Designing a minibinder against dCTP deaminase from Acidianus ambivalens

Target sequence: MILGDRDLKYYLEKGWIVISPLTQDTIRENGVDLRVGGEIARFKKTDEIYEDGKDPRSFYEIEKGDEFIIYPNEHVLLVTEEYVKLPNDVMAFVNLRSSFARLGLFVPPTIVDAGFEGQLTIEVLGSAFPVKIKRGTRFLHLIFARTLTPVENPYHGKYQGQQGVTLPKFKFR

Starting binder sequence: QSFPSEEFEELYRELMELYRRALANADDDDDNDEADFLENAMYALALENGENPREAFDYFARQ

Predicted structure:
């Protein structure tokens, strides 16, 4: 079941879905808009080979700021301003807002698993030209779906409770 | 049996119905953000379930 604006207002009022901060522009007809946070992760250019399962931190550079330029053909990670908490029977679809998609930015289609809690870290591919994006700008649209029953294995993954731009995490085994 | 679950099919039909309503309600249609979001959600749902997004869309569009 897709949650409309009335359903979302009710779930937010009850505290079943948490989105913090909330603004007047957050709730839309069939979802919510999320804003650009204060961090970007860029991929370092290097001849160093990433080895499977290793800590990848040295391959990234994290910048904090109030605005970022996404350069042509660049792949970056952005974080949402909002912290999100989903109940065990609600998942979300993540979309890039059309204004940014029409500027040639791309976000791969992705899902937020039911039971997830944290800020979203989102892959963004650059356009053919430099695009400036400011902290606090609405850039994502989320559509929420309720499952018929609570998921048996709600999200307990390595990104649970994440804040800021979160780099890939791997388990050694 | 062409799809992985009853839950997948029910959710996909819901998204398709909302998509059709968004198209029907658009003024002059050149900038219908809601329809685009719903189409992308259907794409993501198909991929998450190991389905071909275009084949799923075409199948449910005929319903």

Every structure and outcome here comes from computation, and none from measurement.

1. Q: What happens when the starting binder takes D30->L in a loop, plus D36->L and F37->N in helix 2? A: The modelled interface deteriorates, and the start remains the best design so far. Two acids become hydrophobic and an aromatic ring gives way to a small amide. Neither design can be placed reliably on the target, so contacts cannot explain the decline.

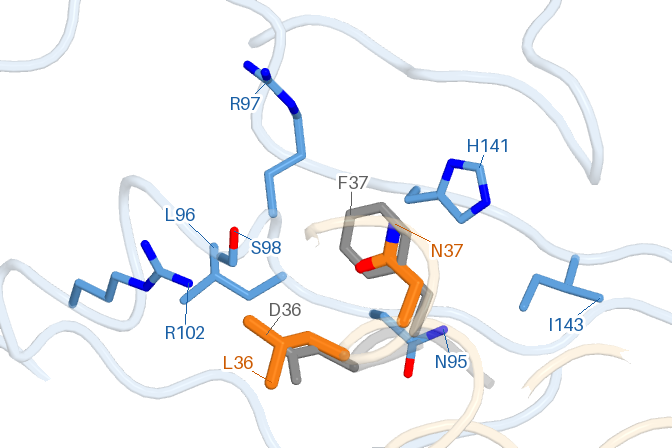
Binder replacements F37->N and D36->L, with old side chains in gray, new ones in orange, and target residues including N95, R97 and R102 in blue. Here and below, any dashes link polar atoms that lie close in one sampled model; the text follows the consensus of the predictions, so the two can differ.

2. Q: How does N25->R, which adds a positive charge to binder helix 1, fare? A: Predicted binding is about the same. The binder still has no dependable position on the target, and the replacement is dropped.

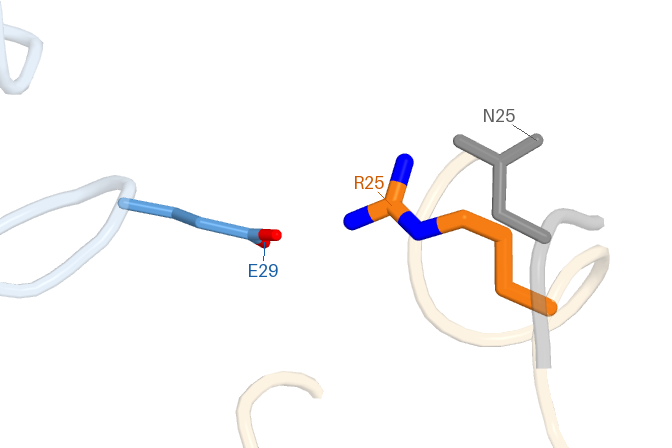
Binder replacement N25->R with target E29.

3. Q: What comes of pairing F37->Y with A44->Q in binder helix 2? A: The modelled interface is essentially unchanged. Both replacements add groups capable of hydrogen bonding, but how the binder docks remains uncertain. The starting sequence stays.

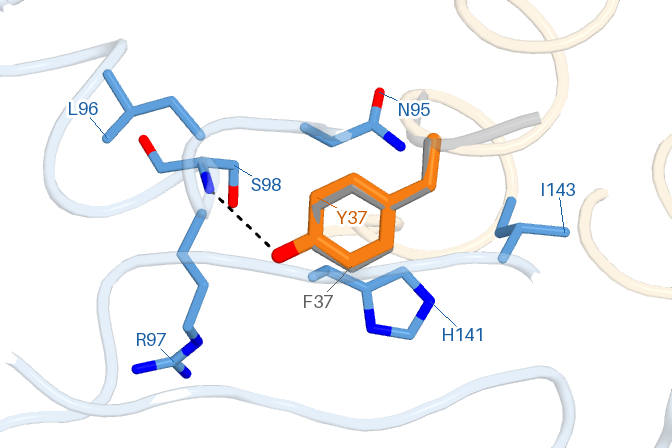
Binder replacement F37->Y with target N95, R97, S98 and H141.

4. Q: What if the binder's side chains are trimmed by L18->A in helix 1 and F37->A in helix 2? A: This candidate is expected to be a weaker binder and is set aside. Losing two large hydrophobic groups could affect folding or docking, but there are no trustworthy contacts to settle the cause.

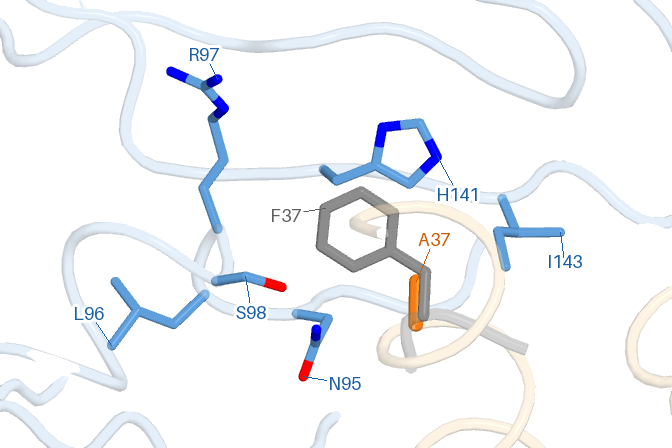
Binder replacement F37->A with target N95, R97, H141 and I143.

5. Q: What happens when N32->D, in the binder loop before helix 2, accompanies F37->Y and A44->Q? A: The modelled interface improves, and all three enter the best design so far. A credible docking arrangement now appears. Binder Y37 rests against target N95, R97 and H141 and hydrogen bonds to the backbone of target S98, while binder Q44 lies against target F93, P109, T110 and I111. Only N32->D separates this from candidate 3, so it makes the difference in this setting. Yet binder D32 has no consistent target contact, so its effect may be indirect, perhaps through loop shape or charge.

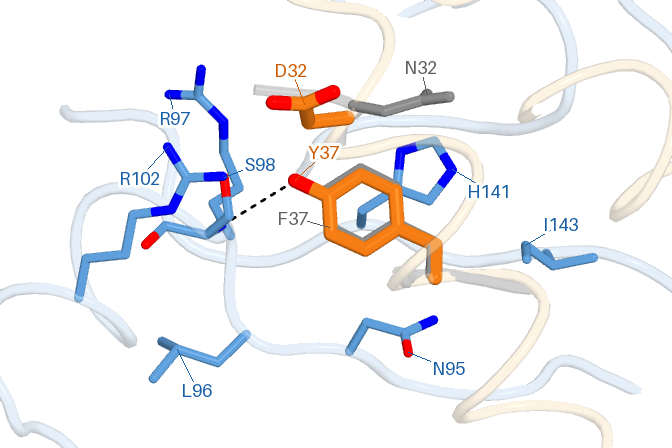
Binder replacements F37->Y and N32->D with target N95, R97, S98, R102 and H141.

6. Q: How does the binder respond to D33->N in that loop and L47->R in helix 2? A: It is expected to be a slightly stronger binder, and both replacements are kept. Binder D33 touches target S98 and forms a salt bridge with target R102, whereas neutral N33 hydrogen bonds to S98 through its own backbone. Binder L18 also gains contact with target N30. Binder position 47 has no lasting target contact either way, which points toward the loop as the cause, though neither replacement is tested alone.

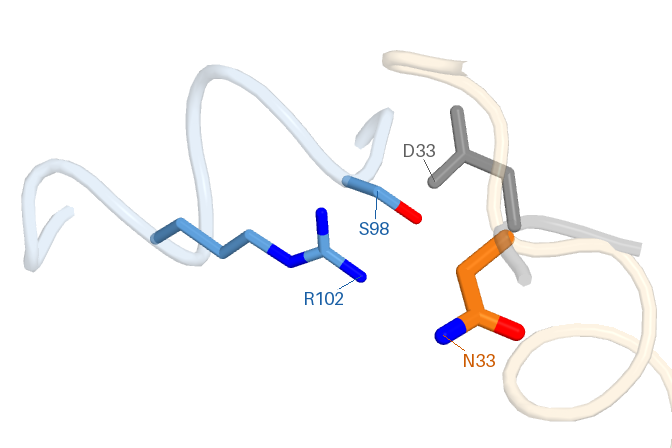
Binder replacement D33->N with target S98 and R102.

7. Q: What does E48->M do in binder helix 2? A: The modelled interface improves greatly, making this the best design so far. The glutamate only grazes target I111, while methionine settles against both M91 and I111 of the target. A flexible, nonpolar chain probably suits this hydrophobic patch better than a charge, which is costly to bury. Elsewhere, binder F3 meets target M91 and T147, and binder Y37 adds a hydrogen bond to target S98. The gain comes despite binder L11 leaving target I2 and A145, and binder D32 losing a salt bridge to target R28.

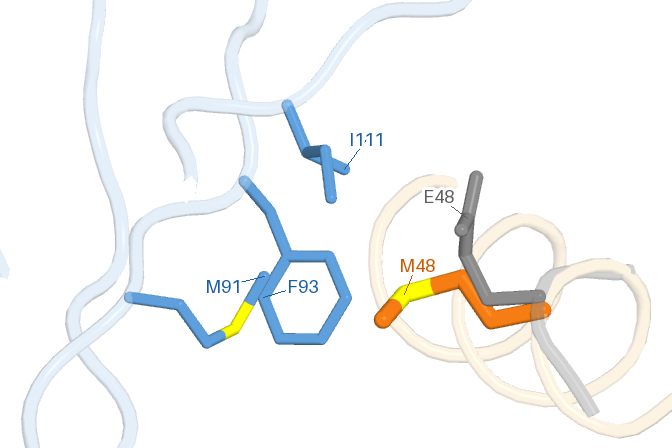
Binder replacement E48->M with target M91, F93 and I111.

8. Q: What about Q44->L, one turn earlier in the same binder helix? A: Expected binding strength hardly moves, so Q44 stays. Both side chains touch target F93 and P109. Leucine gives up glutamine's hydrogen bond to the target T110 backbone but reaches target I111, and binder Y43 gains contact with target P109. Added packing may offset the lost bond.

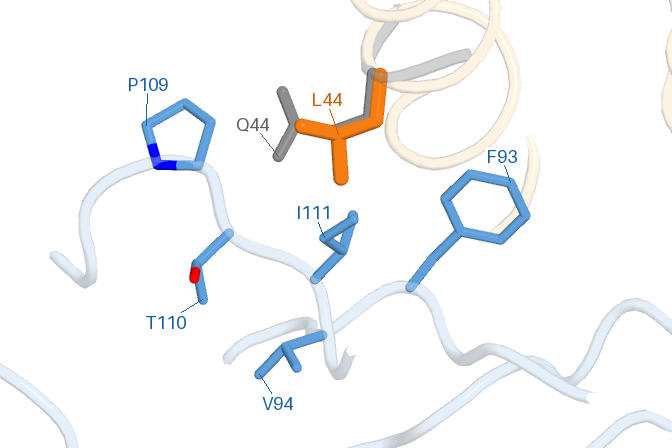
Binder replacement Q44->L with target F93, P109, T110 and I111.

9. Q: How do P4->S, in the binder's opening loop, and N25->R, in helix 1, fare together? A: The modelled interface holds level, and neither is retained. Binder position 4 makes no regular target contact before or after. Binder R25 forms a salt bridge with target E29, where asparagine has no stable partner, and binder D30 pairs with target R102. However, hydrogen bonds from binder E34 to target N30 and from binder Y37 to target S98 disappear, so gains and losses may cancel.

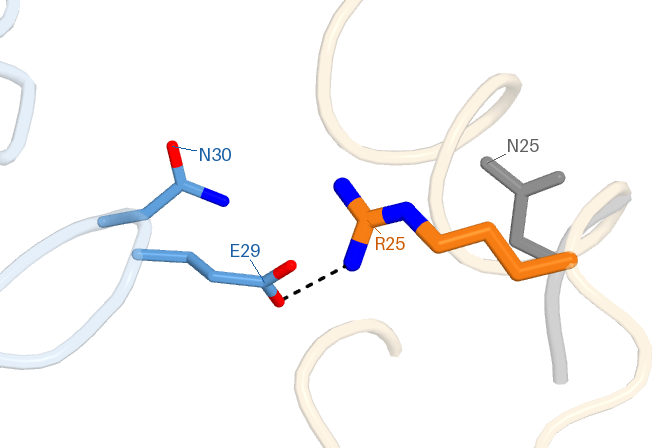
Binder replacement N25->R with target E29 and N30.

10. Q: What if N25->R instead comes with L23->K in binder helix 1 and R62->S in helix 3? A: This candidate is expected to bind about as well as the best design so far, which stands. Binder positions 23 and 62 engage no target residue consistently in either form. The salt bridges to target E29 and R102 recur, as do the same hydrogen bond losses. An added charge pair evidently need not raise predicted affinity.

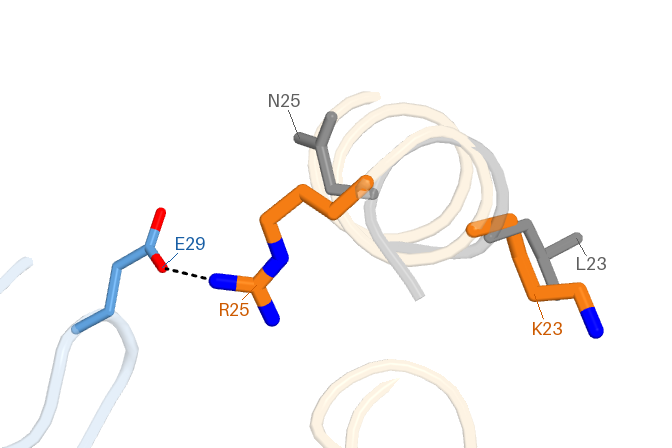
Binder replacements N25->R and L23->K with target E29.

11. Q: What follows from F3->Y in the binder's opening loop and Y37->A in helix 2? A: A weaker binder is expected, and both are discarded. At binder position 3, tyrosine keeps target T147 but loses target M91. At binder position 37, alanine reaches only target N95, giving up packing with R97 and H141 and the hydrogen bonds to S98. Removing that ring is a plausible cause, though F3->Y may contribute.

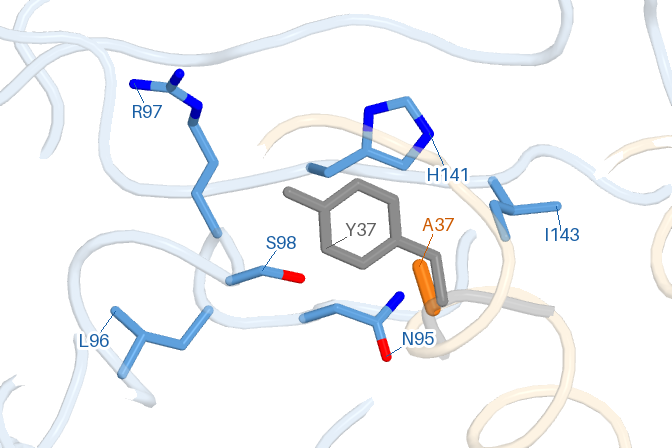
Binder replacement Y37->A with target N95, R97, S98 and H141.

12. Q: How does the binder fare with F3->Y, E7->P in helix 1 and D30->G in the loop before helix 2? A: The modelled interface deteriorates sharply, so none carries forward. Binder Y3 loses phenylalanine's hold on target M91 and T147. Binder E7 lies against target T147 and L148 and hydrogen bonds to the L148 backbone, while proline keeps only the L148 packing and may disturb the helix. Binder G30 makes backbone hydrogen bonds with target S98 and S99 that the aspartate lacks. Disruption near the binder's N terminus seems the likeliest explanation, but no single replacement can be blamed.

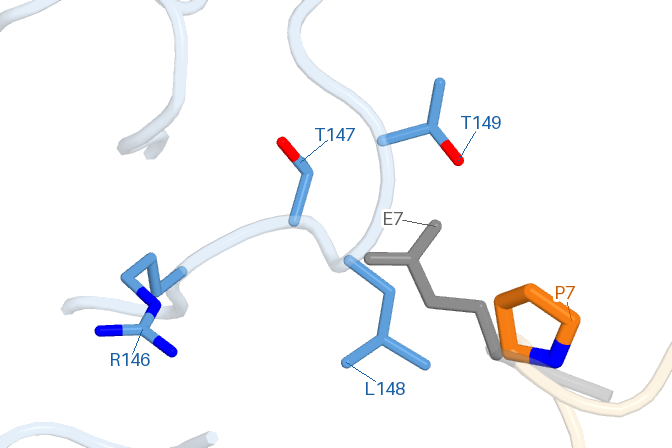
Binder replacement E7->P with target R146, T147, L148 and T149.

13. Q: What is the effect of removing a charge from the binder's acidic loop with D28->Q? A: Predicted binding shows no real change, and D28 stays. Neither side chain holds on to the target. Neighbouring loop residues gain polar contacts with target R28, R97 and R102, perhaps balancing contacts that binder helix 2 loses.

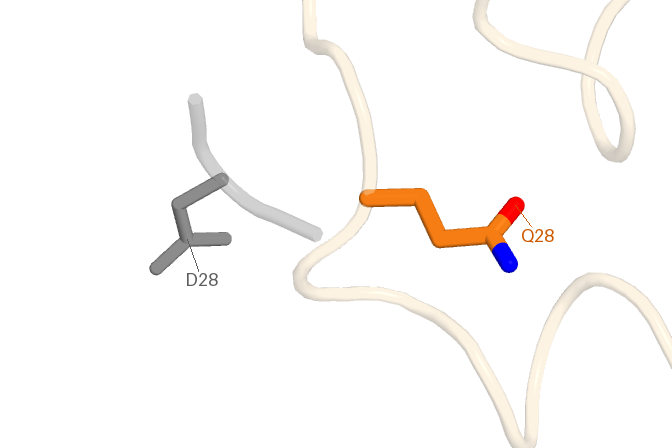
Binder replacement D28->Q, with the old binder laid onto the new pose and no target residue near enough to draw.

14. Q: What happens when Y37->F removes just a hydroxyl from binder helix 2? A: The candidate is expected to be a weaker binder, so tyrosine remains. The ring still sits against target N95, R97 and H141, but the hydrogen bonds from this position to target S98 are gone. Binder F3 also leaves target M91, and binder Q44 loses its bond to the target T110 backbone. This single replacement isolates the hydroxyl, which probably helps hold the helix in place.

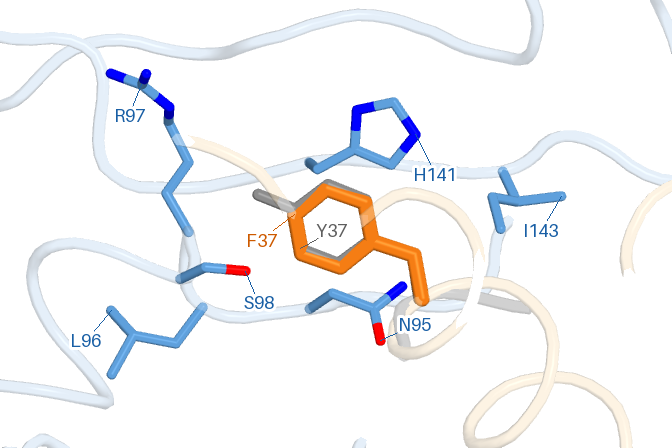
Binder replacement Y37->F with target N95, R97, S98 and H141.

The best design overall is candidate 7, carrying N32->D, D33->N, F37->Y, A44->Q, L47->R and E48->M. It is expected to be a far stronger binder than the start, with moderate confidence in its modelled interface.

Final binder sequence: QSFPSEEFEELYRELMELYRRALANADDDDDDNEADYLENAMYQLARMNGENPREAFDYFARQ

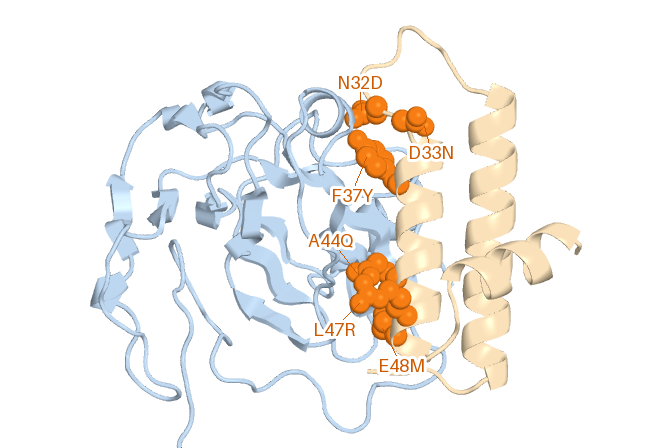
The whole final complex, with the target in pale blue, the binder in pale orange, and side chains that differ from the start as orange spheres.

The predictions favor a binder whose helix 2 combines nonpolar packing with well-placed hydrogen bonds. Binder position 48 prefers methionine to glutamate against target M91 and I111. Binder position 37 prefers tyrosine, with its ring against target N95, R97 and H141 and its hydroxyl at target S98. Between them, binder position 44 accepts glutamine or leucine beside target F93 and P109, and binder A41 and L45 also cover F93. In the preceding binder loop, the favored design has aspartate at 32 and asparagine at 33.

Near the binder's N terminus, the models support keeping F3 against target M91 and T147, and E7 bonded to the target L148 backbone. Binder L11, E14, L15 and L18 cover target M1 and I2, though none is tested alone. The predictions argue against losing the ring or hydroxyl at binder position 37, an acid at 48 and, less certainly, proline at 7. Arginine at binder position 25 brings no predicted gain, even with its salt bridge.